User: The target is an outer membrane protein beta-barrel domain-containing protein from Bacteroidota.

Target sequence: MRLIFICISLLITTCVHAQDTLPFLEIKPAIGVTWITVKPTVSVMAFHQFTPKFSIASHSMLSFLLFRNFPQEYIKTNYNYALTQKLGIGYSLYGPKGKTRHTILIMGGIKYTAFSETLDNPELEKITTATHRITPDYGLMYDLSLGTKKRTFDARLYFPFYPIRYYPLGTVSNIGYLELGLGFKLNRRR

Starting binder: ESLLEEFVENLKKAKSPELIRSVVQIYAVKYHEYAKKNGLSKEERKKIEKILKEIGEDPEEFFPGI

Predicted starting complex, target first:
């Protein structure tokens, strides 16, 4: 028990020397792409570093289908999008001279998925469907922040903890993604 | 019931494997919405599963995580 507290205290002390100003809040807009069903994304993360090592984050993302899926010859997609909101806790490590910040976050939240499809064919009457789902979405996120005190260039990867599942003959699943964006630190004084 | 008749009728009219697969995909969504609103009885589910097996489709992909 004492050794654990001593190690934690030493780690906290070392982390304080690696940081210039704490706590800070960053607003991190990004664009990206999911990798199984390739969908463009736009997102904003609110990232609060409250110690040299520990942070909390709120991540909001819109993803949407831009291109048709391969296997649906007679299926026309009217819309296909997802809104995802996650919260998480992060642990940060720093590169030499404090110019890079590597944060691993455990993220959890919900994903609202909505899509509409039309069966458009020469033989049958057109049939249009619409559905929505709310599913849990949780996994591991890696955030790499590069840059100076006020602004960063960010790269993020997200890995869901559960394997991807096809929604009944359509493609609705928990999926990983890659994001590139910017970070803007807000004034620590109110 | 009437949704089952509709599904079967469209499957019978579909002349190609590609169209059959598209009909199955559309009705998977229609049945998902039906089940959310009305529930889906075990008897209805078994009838749909039998039809899907006859045409070579996977019932588990039709009703994932019900």
């Amino acid at each position: 028990m004492r050794l654990i507290f001593i190690c934690i205290s030493l780690l906290i002390t070392t982390c304080v020397h690696a940081q210039d100003t704490l706590p800070f809040l960053e607003i991190k807009p990004a664009i990206g792409v999911t990798w199984i069903t390739v969908k463009p994304t736009v997102s904003v993360m609110a990232f609060h570093q409250f110690t040299p090592k520990f942070s909390i984050a709120s991540h909001s993302m819109l993803s949407f289908l831009l291109f048709r899926n391969f296997p649906q010859e007679y299926i026309k997609t009217n819309y296909n999008y997802a809104l995802t909101q996650k919260l998480g806790i992060g642990y940060s490590l720093y590169g030499p001279k404090g110019k890079t910040r590597h944060t691993i976050l455990i993220m959890g939240g919900i994903k609202y998925t909505a899509f509409s499809e039309t069966l458009d064919n020469p033989e049958l009457e057109k049939i249009t469907t619409a559905t929505h789902r709310i599913t849990p979405d949780y996994g591991l996120m890696y955030d790499l922040s590069l840059g100076t005190k006020k602004r960063t260039f960010d790269a993020r990867l997200y890995f869901p903890f559960y394997p991807i599942r096809y929604y009944p003959l359509g493609t609705v699943s928990n999926i990983g993604y890659l994001e590139l964006g910017l970070g803007f630190k807000l004034n620590r004084r109110r | 019931e009437s949704l089952l008749e509709e599904f079967v009728e469209n499957l019978k009219k579909a002349k190609s494997p590609e169209l059959i697969r598209s009909v199955v995909q559309i009705y998977a969504v229609k049945y998902h919405e039906y089940a959310k609103k009305n529930g889906l009885s075990k008897e209805e589910r078994k009838k749909i599963e039998k039809i899907l097996k006859e045409i070579g489709e996977d019932p588990e992909e039709f009703f994932p995580g019900i």

Expert: All structures and outcomes here are model predictions, untested by experiment.

User: The first candidate puts lysine in place of the binder's Glu18, phenylalanine in place of Ile51, tyrosine in place of Phe62 and glutamate in place of Pro64. Glu18 sits near the target's like-charged Glu73, and Pro64 lies against Tyr167 and Pro168. What happens?

Expert: Predicted binding is weaker. Lys18 forms a salt bridge with Glu73, but Glu64 shifts to Arg133 and Thr135, and losing the proline's packing may outweigh the better charge match. Throughout, residues mentioned with numbers above 66 are the target's.

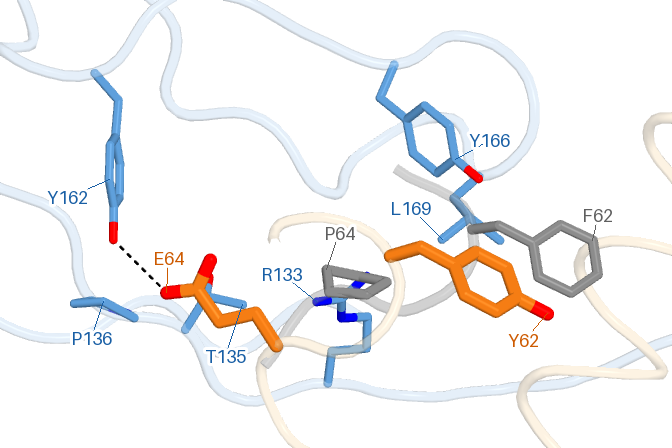
Glu64 and Tyr62 near Arg133, Thr135 and Leu169, with the old binder overlaid; old side chains are gray, new ones orange and target residues blue. Dashes in these pictures mark polar contacts in a single prediction; only those that persist from model to model count as bonds in the text.

User: What about isoleucine in place of Lys15, glutamine in place of His32 and aspartate in place of Glu61? Lys15, in a loop, contacts Glu123; the others only graze the target.

Expert: The modelled interaction gets much weaker, with no reliable pose. Removing a positive charge beside Glu123 may contribute.

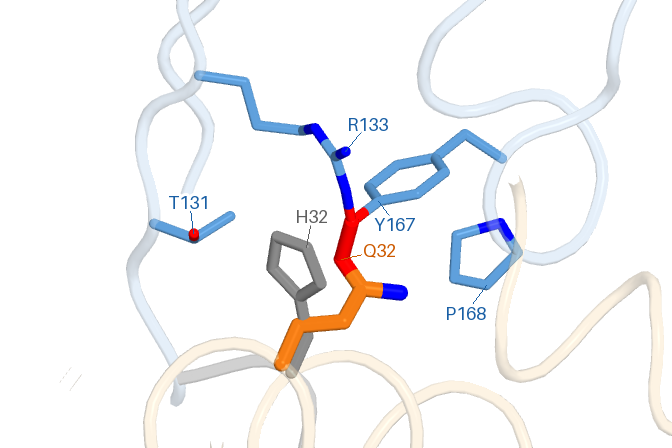
Gln32 with Thr131, Arg133 and Tyr167.

User: And histidine in place of Ala14, tryptophan in place of Ser22, leucine in place of Ile26 and alanine in place of Pro64? On helix 2, Ser22 touches Ile75, while Ile26 nestles among Ile75, Glu117, Leu119, Ile127 and Thr129.

Expert: Predicted binding is sharply reduced, and the binder's placement is uncertain. Tryptophan may be too bulky there.

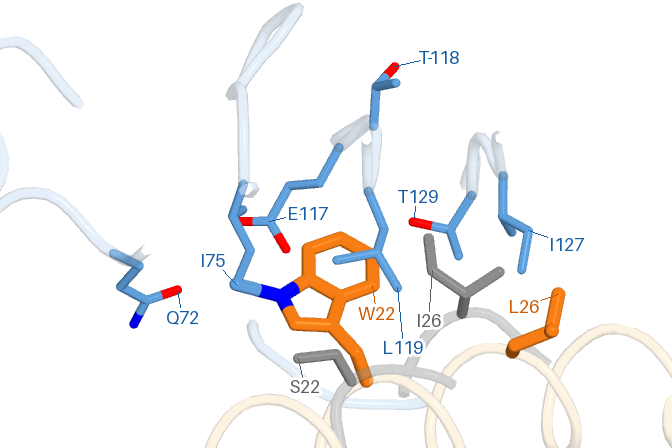
Trp22 and Leu26 with Ile75, Leu119 and Ile127.

User: Next comes leucine in place of Gln25, tryptophan in place of Tyr31 and alanine in place of Pro64. Gln25 hydrogen-bonds to Gln72 and Glu117; Tyr31 has no steady partner.

Expert: This is predicted to stabilize the complex, so all three changes enter the baseline. Leu25 rests against Gln72 and Ile75, and Ala64 against Arg165. Nonpolar packing may be worth more here than hydrogen bonds, for which water competes, though no change is isolated.

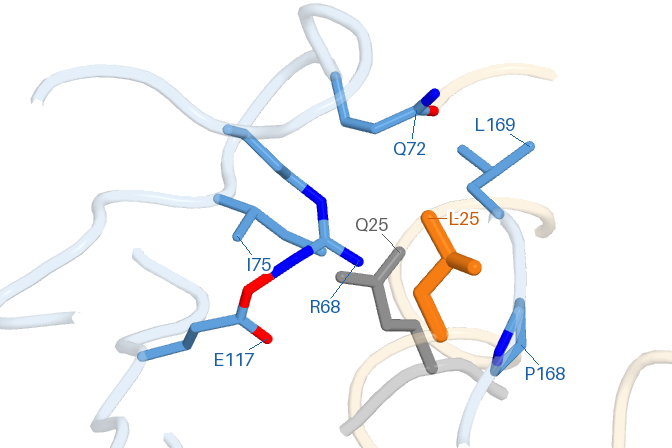
Leu25 with Gln72, Ile75 and Glu117.

User: Now aspartate in place of Asn10, isoleucine in place of Val29, serine in place of Glu33 and tryptophan in place of Phe62? Asn10 touches Leu124, Val29 meets Phe115 and Thr129, and Glu33 hydrogen-bonds to Thr131.

Expert: The changes are predicted to diminish binding greatly, leaving no dependable pose. Isoleucine could crowd the valine's site, and serine may not reach Thr131.

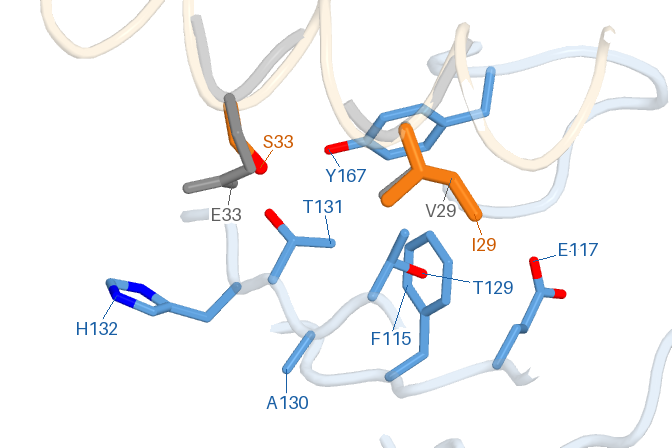
Ile29 and Ser33 overlaid on the earlier pose, near Phe115, Thr129 and Thr131.

User: Within helix 2, how about glutamine in place of Val29, phenylalanine in place of His32 and glutamine in place of Glu33? His32 currently leans on Tyr167.

Expert: Predicted binding is far weaker. Gln29 hydrogen-bonds to Glu117, Thr129 and Thr131, but Gln33 loses the glutamate's hydrogen bond and Phe32 moves to Thr131 and Arg133. The new bonds may not repay burying a larger, polar group.

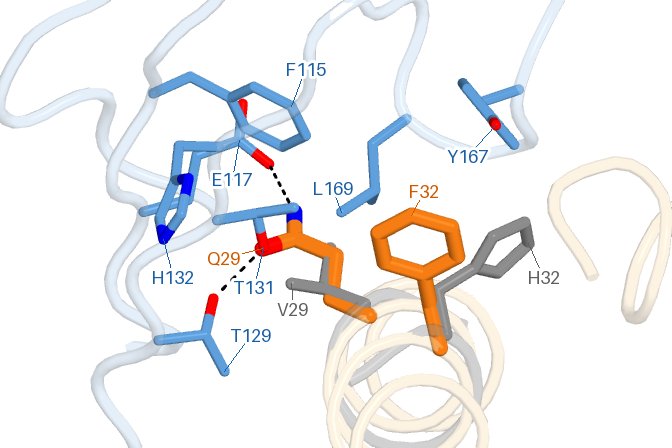
Gln29 and Phe32 with Glu117, Thr129 and Thr131.

User: Consider histidine in place of Lys13, phenylalanine in place of Glu33 and arginine in place of Ala64. The old residues contact Leu124, Thr131 and Arg165, respectively.

Expert: That is predicted to destabilize the complex severely, and no convincing pose emerges. Phenylalanine cannot keep the side-chain hydrogen bond, and Arg64 might repel Arg165.

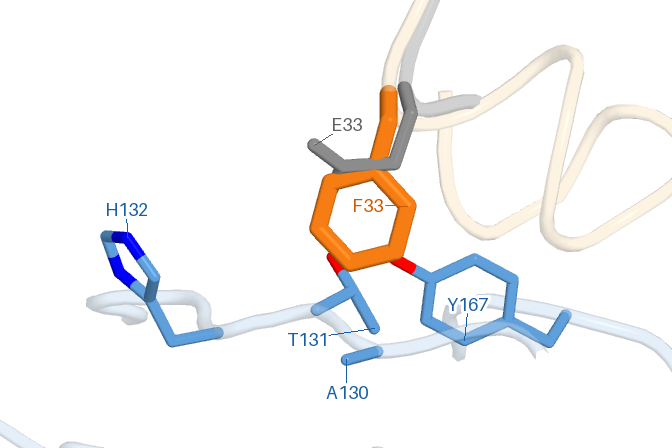
Phe33 overlaid on the earlier pose, near Thr131 and His132.

User: What of threonine in place of Lys13, arginine in place of Lys15, aspartate in place of Lys30 and valine in place of Lys36? Lys30 skims Ile127 and Thr129; Lys36 hydrogen-bonds to the backbone of His132.

Expert: Predicted binding is greatly reduced. Thr13 and Arg15 keep their neighbors, but the hydrogen bonds to Glu123 and His132 disappear, and Val29 leaves Phe115. Those losses plausibly loosen both ends of helix 2.

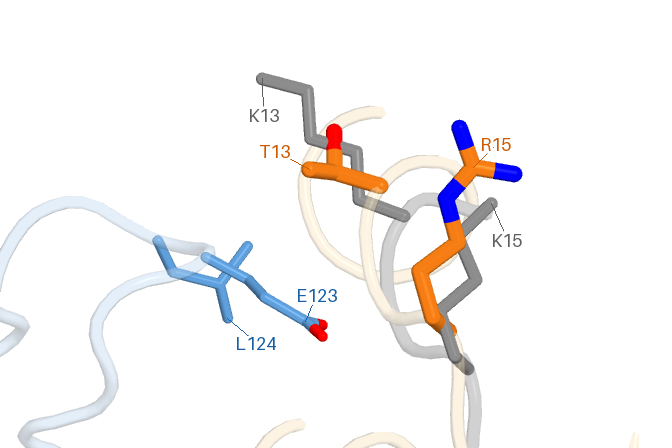
Thr13 and Arg15 with Glu123 and Leu124.

User: Take phenylalanine in place of Lys13, threonine in place of Ala14, arginine in place of Ser22 and tryptophan in place of Tyr27. Ser22 hydrogen-bonds to the backbone of Glu73, and Tyr27 touches Ile127.

Expert: The modelled interaction gets far weaker, without a trustworthy pose. Arginine may not fit where serine approaches the backbone so closely.

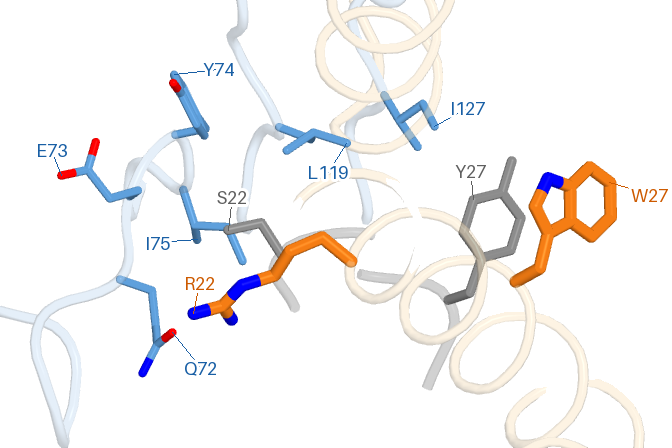
Arg22 and Trp27 overlaid on the earlier pose, near Glu73, Ile75 and Ile127.

User: Then lysine in place of both Leu19 and Ile26, glutamate in place of Ala64 and aspartate in place of Gly65? Leu19 sits among Tyr74, Asn121, Glu123 and Leu124, while Gly65 pairs backbones with Arg165.

Expert: Predicted binding is much weaker, and the pose is unresolved. Putting charges into two closely packed hydrophobic positions is probably costly.

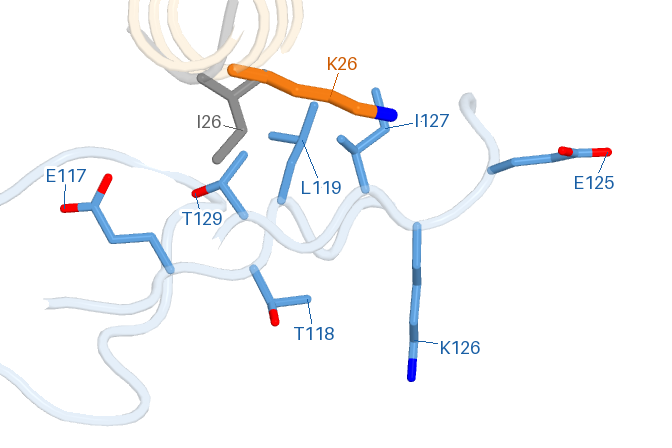
Lys26 overlaid on the earlier pose, near Glu117, Leu119 and Ile127.

User: How does glutamine in place of Asn10 fare, with isoleucine in place of Lys15, histidine in place of Lys30 and aspartate in place of Glu61? Glu61, on helix 4, now touches Pro168.

Expert: The set is predicted to destabilize the complex markedly, with no settled pose. Ile15 and Asp61 also appeared together earlier, so either could be responsible.

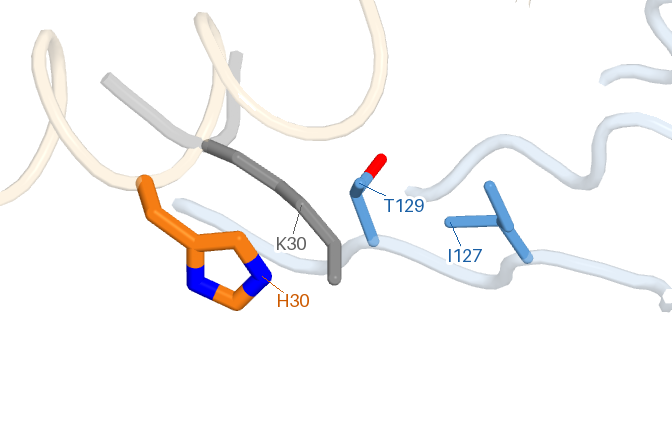
His30 overlaid on the earlier pose, near Ile127 and Thr129.

User: Suppose we have methionine in place of Leu19, leucine in place of Ile26, arginine in place of Lys30 and leucine in place of Glu61. The first two are closely packed against the target.

Expert: Predicted binding is strongly reduced, and the binding geometry is unclear. Positions 19 and 26 stay hydrophobic, suggesting that shape may matter too.

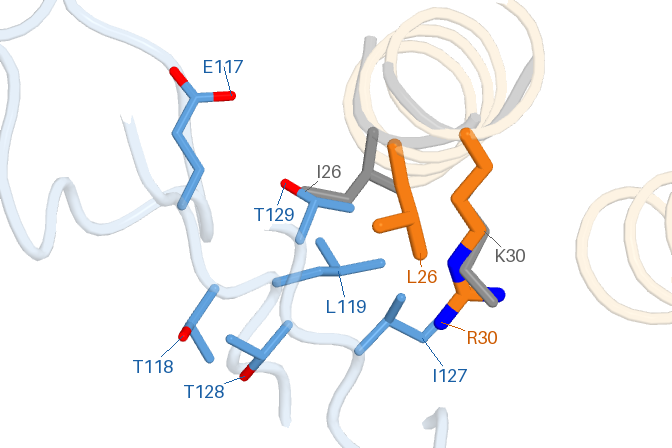
Leu26 and Arg30 overlaid on the earlier pose, near Leu119, Ile127 and Thr129.

User: And leucine in place of both Asn10 and Ala64, asparagine in place of Leu25 and methionine in place of Glu61? Leu25 lies against Gln72 and Ile75.

Expert: This is predicted to diminish binding. The new leucines keep their predecessors' partners, Met61 loses Pro168, and Asn25 hydrogen-bonds to Gln72 but abandons Ile75. That fits a preference for nonpolar packing at position 25.

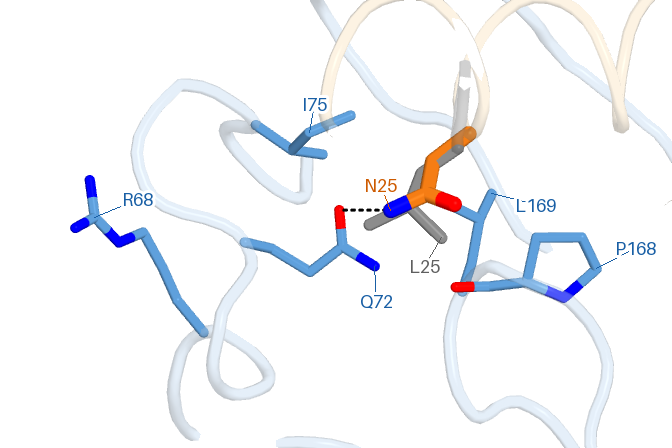
Asn25 with Gln72 and Ile75.

User: What follows from valine in place of Leu19, glutamate in place of Ser22, asparagine in place of Leu25 and lysine in place of Glu33? These line helix 2, contacting Tyr74, Ile75 and Thr131, among others.

Expert: The modelled interaction gets considerably weaker, yielding no credible pose. Valine may underfill the leucine's site, and Glu22 could repel Glu73.

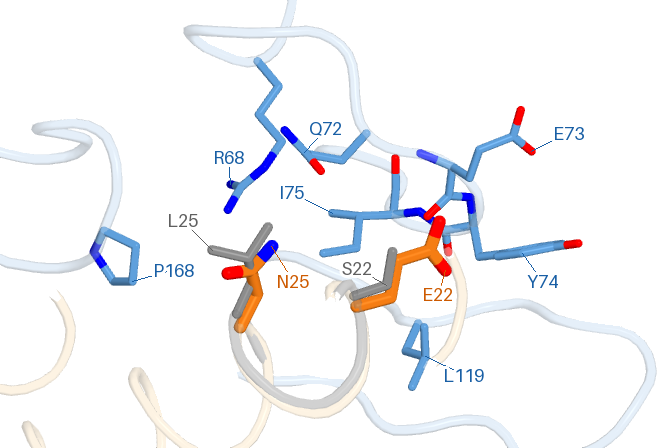
Glu22 and Asn25 overlaid on the earlier pose, near Gln72, Glu73 and Ile75.

User: What about leucine in place of Asn10, tyrosine in place of Ser22, lysine in place of Ile26 and serine in place of Glu60? Glu60 has no steady partner, whereas Ser22 and Ile26 are central to the interface.

Expert: Predicted binding is far weaker, with the pose in doubt. Every larger residue tried at position 22 accompanies such a loss, hinting at limited room.

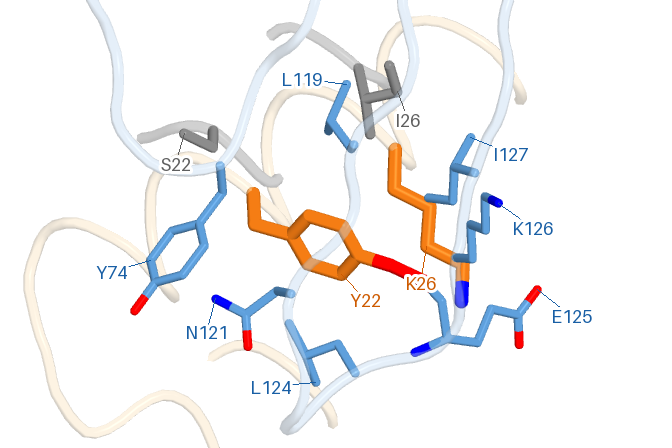
Tyr22 and Lys26 with Tyr74, Leu119 and Ile127.

User: How about leucine in place of Lys30, tyrosine in place of Trp31, lysine in place of Tyr34 and proline in place of Ser41? Only Lys30 even brushes the target, at Ile127 and Thr129.

Expert: These changes are predicted to boost binding and join the baseline. Leu30 settles against Thr129, and Ser22 now hydrogen-bonds to the backbone of Tyr74 instead of Glu73. Leucine may extend the helix's nonpolar face, though the other three, still without steady contacts, could act through the fold.

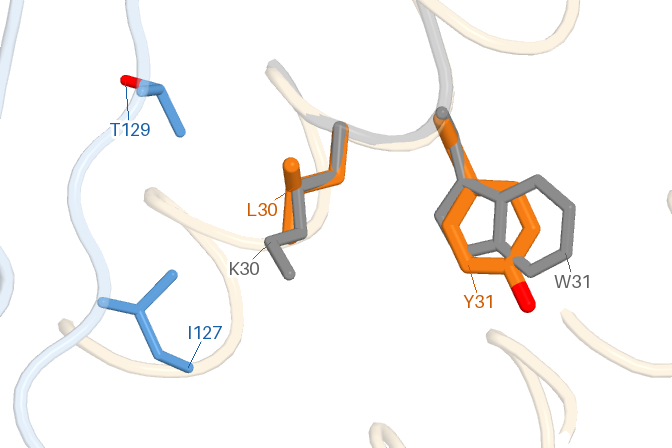
Leu30 and Tyr31 with Ile127 and Thr129.

User: Which design is best overall, and what does this target want?

Expert: That last candidate, with Leu25, Leu30, Lys34, Pro41 and Ala64, has a confidently modelled interface and far stronger predicted binding than the start.

Final binder: ESLLEEFVENLKKAKSPELIRSVVLIYAVLYHEKAKKNGLPKEERKKIEKILKEIGEDPEEFFAGI

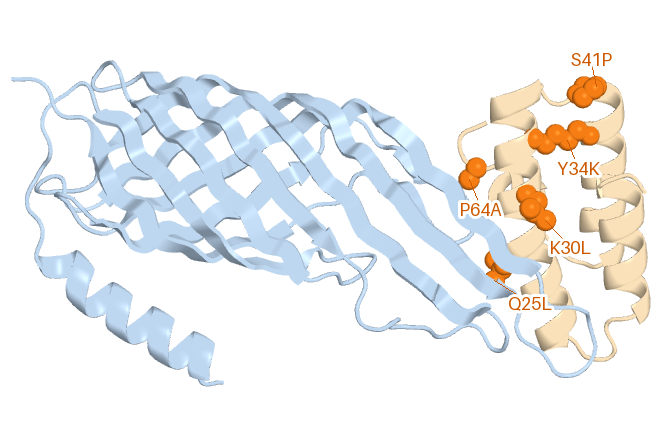
The final complex, with the target pale blue, the binder pale orange and side chains differing from the start as orange spheres.

The predictions favor a closely fitted, aliphatic face on helix 2: Leu19 against Tyr74 and Leu124, Leu25 and Ile26 against Ile75, Val29 against Phe115, and Leu30 against Thr129. They favor a small serine at position 22 and hydrogen bonds at the edges, from Lys15 to Glu123, Glu33 to Thr131 and Lys36 to His132. In the tail, Ala64 and Gly65 pair backbones with Tyr167 and Arg165.

They disfavor bulk at position 22, charged or polar groups at 19, 25, 26 and 29, and even similar hydrophobic substitutes at 19, 26 and 29. Because every candidate combines changes, each preference remains an inference.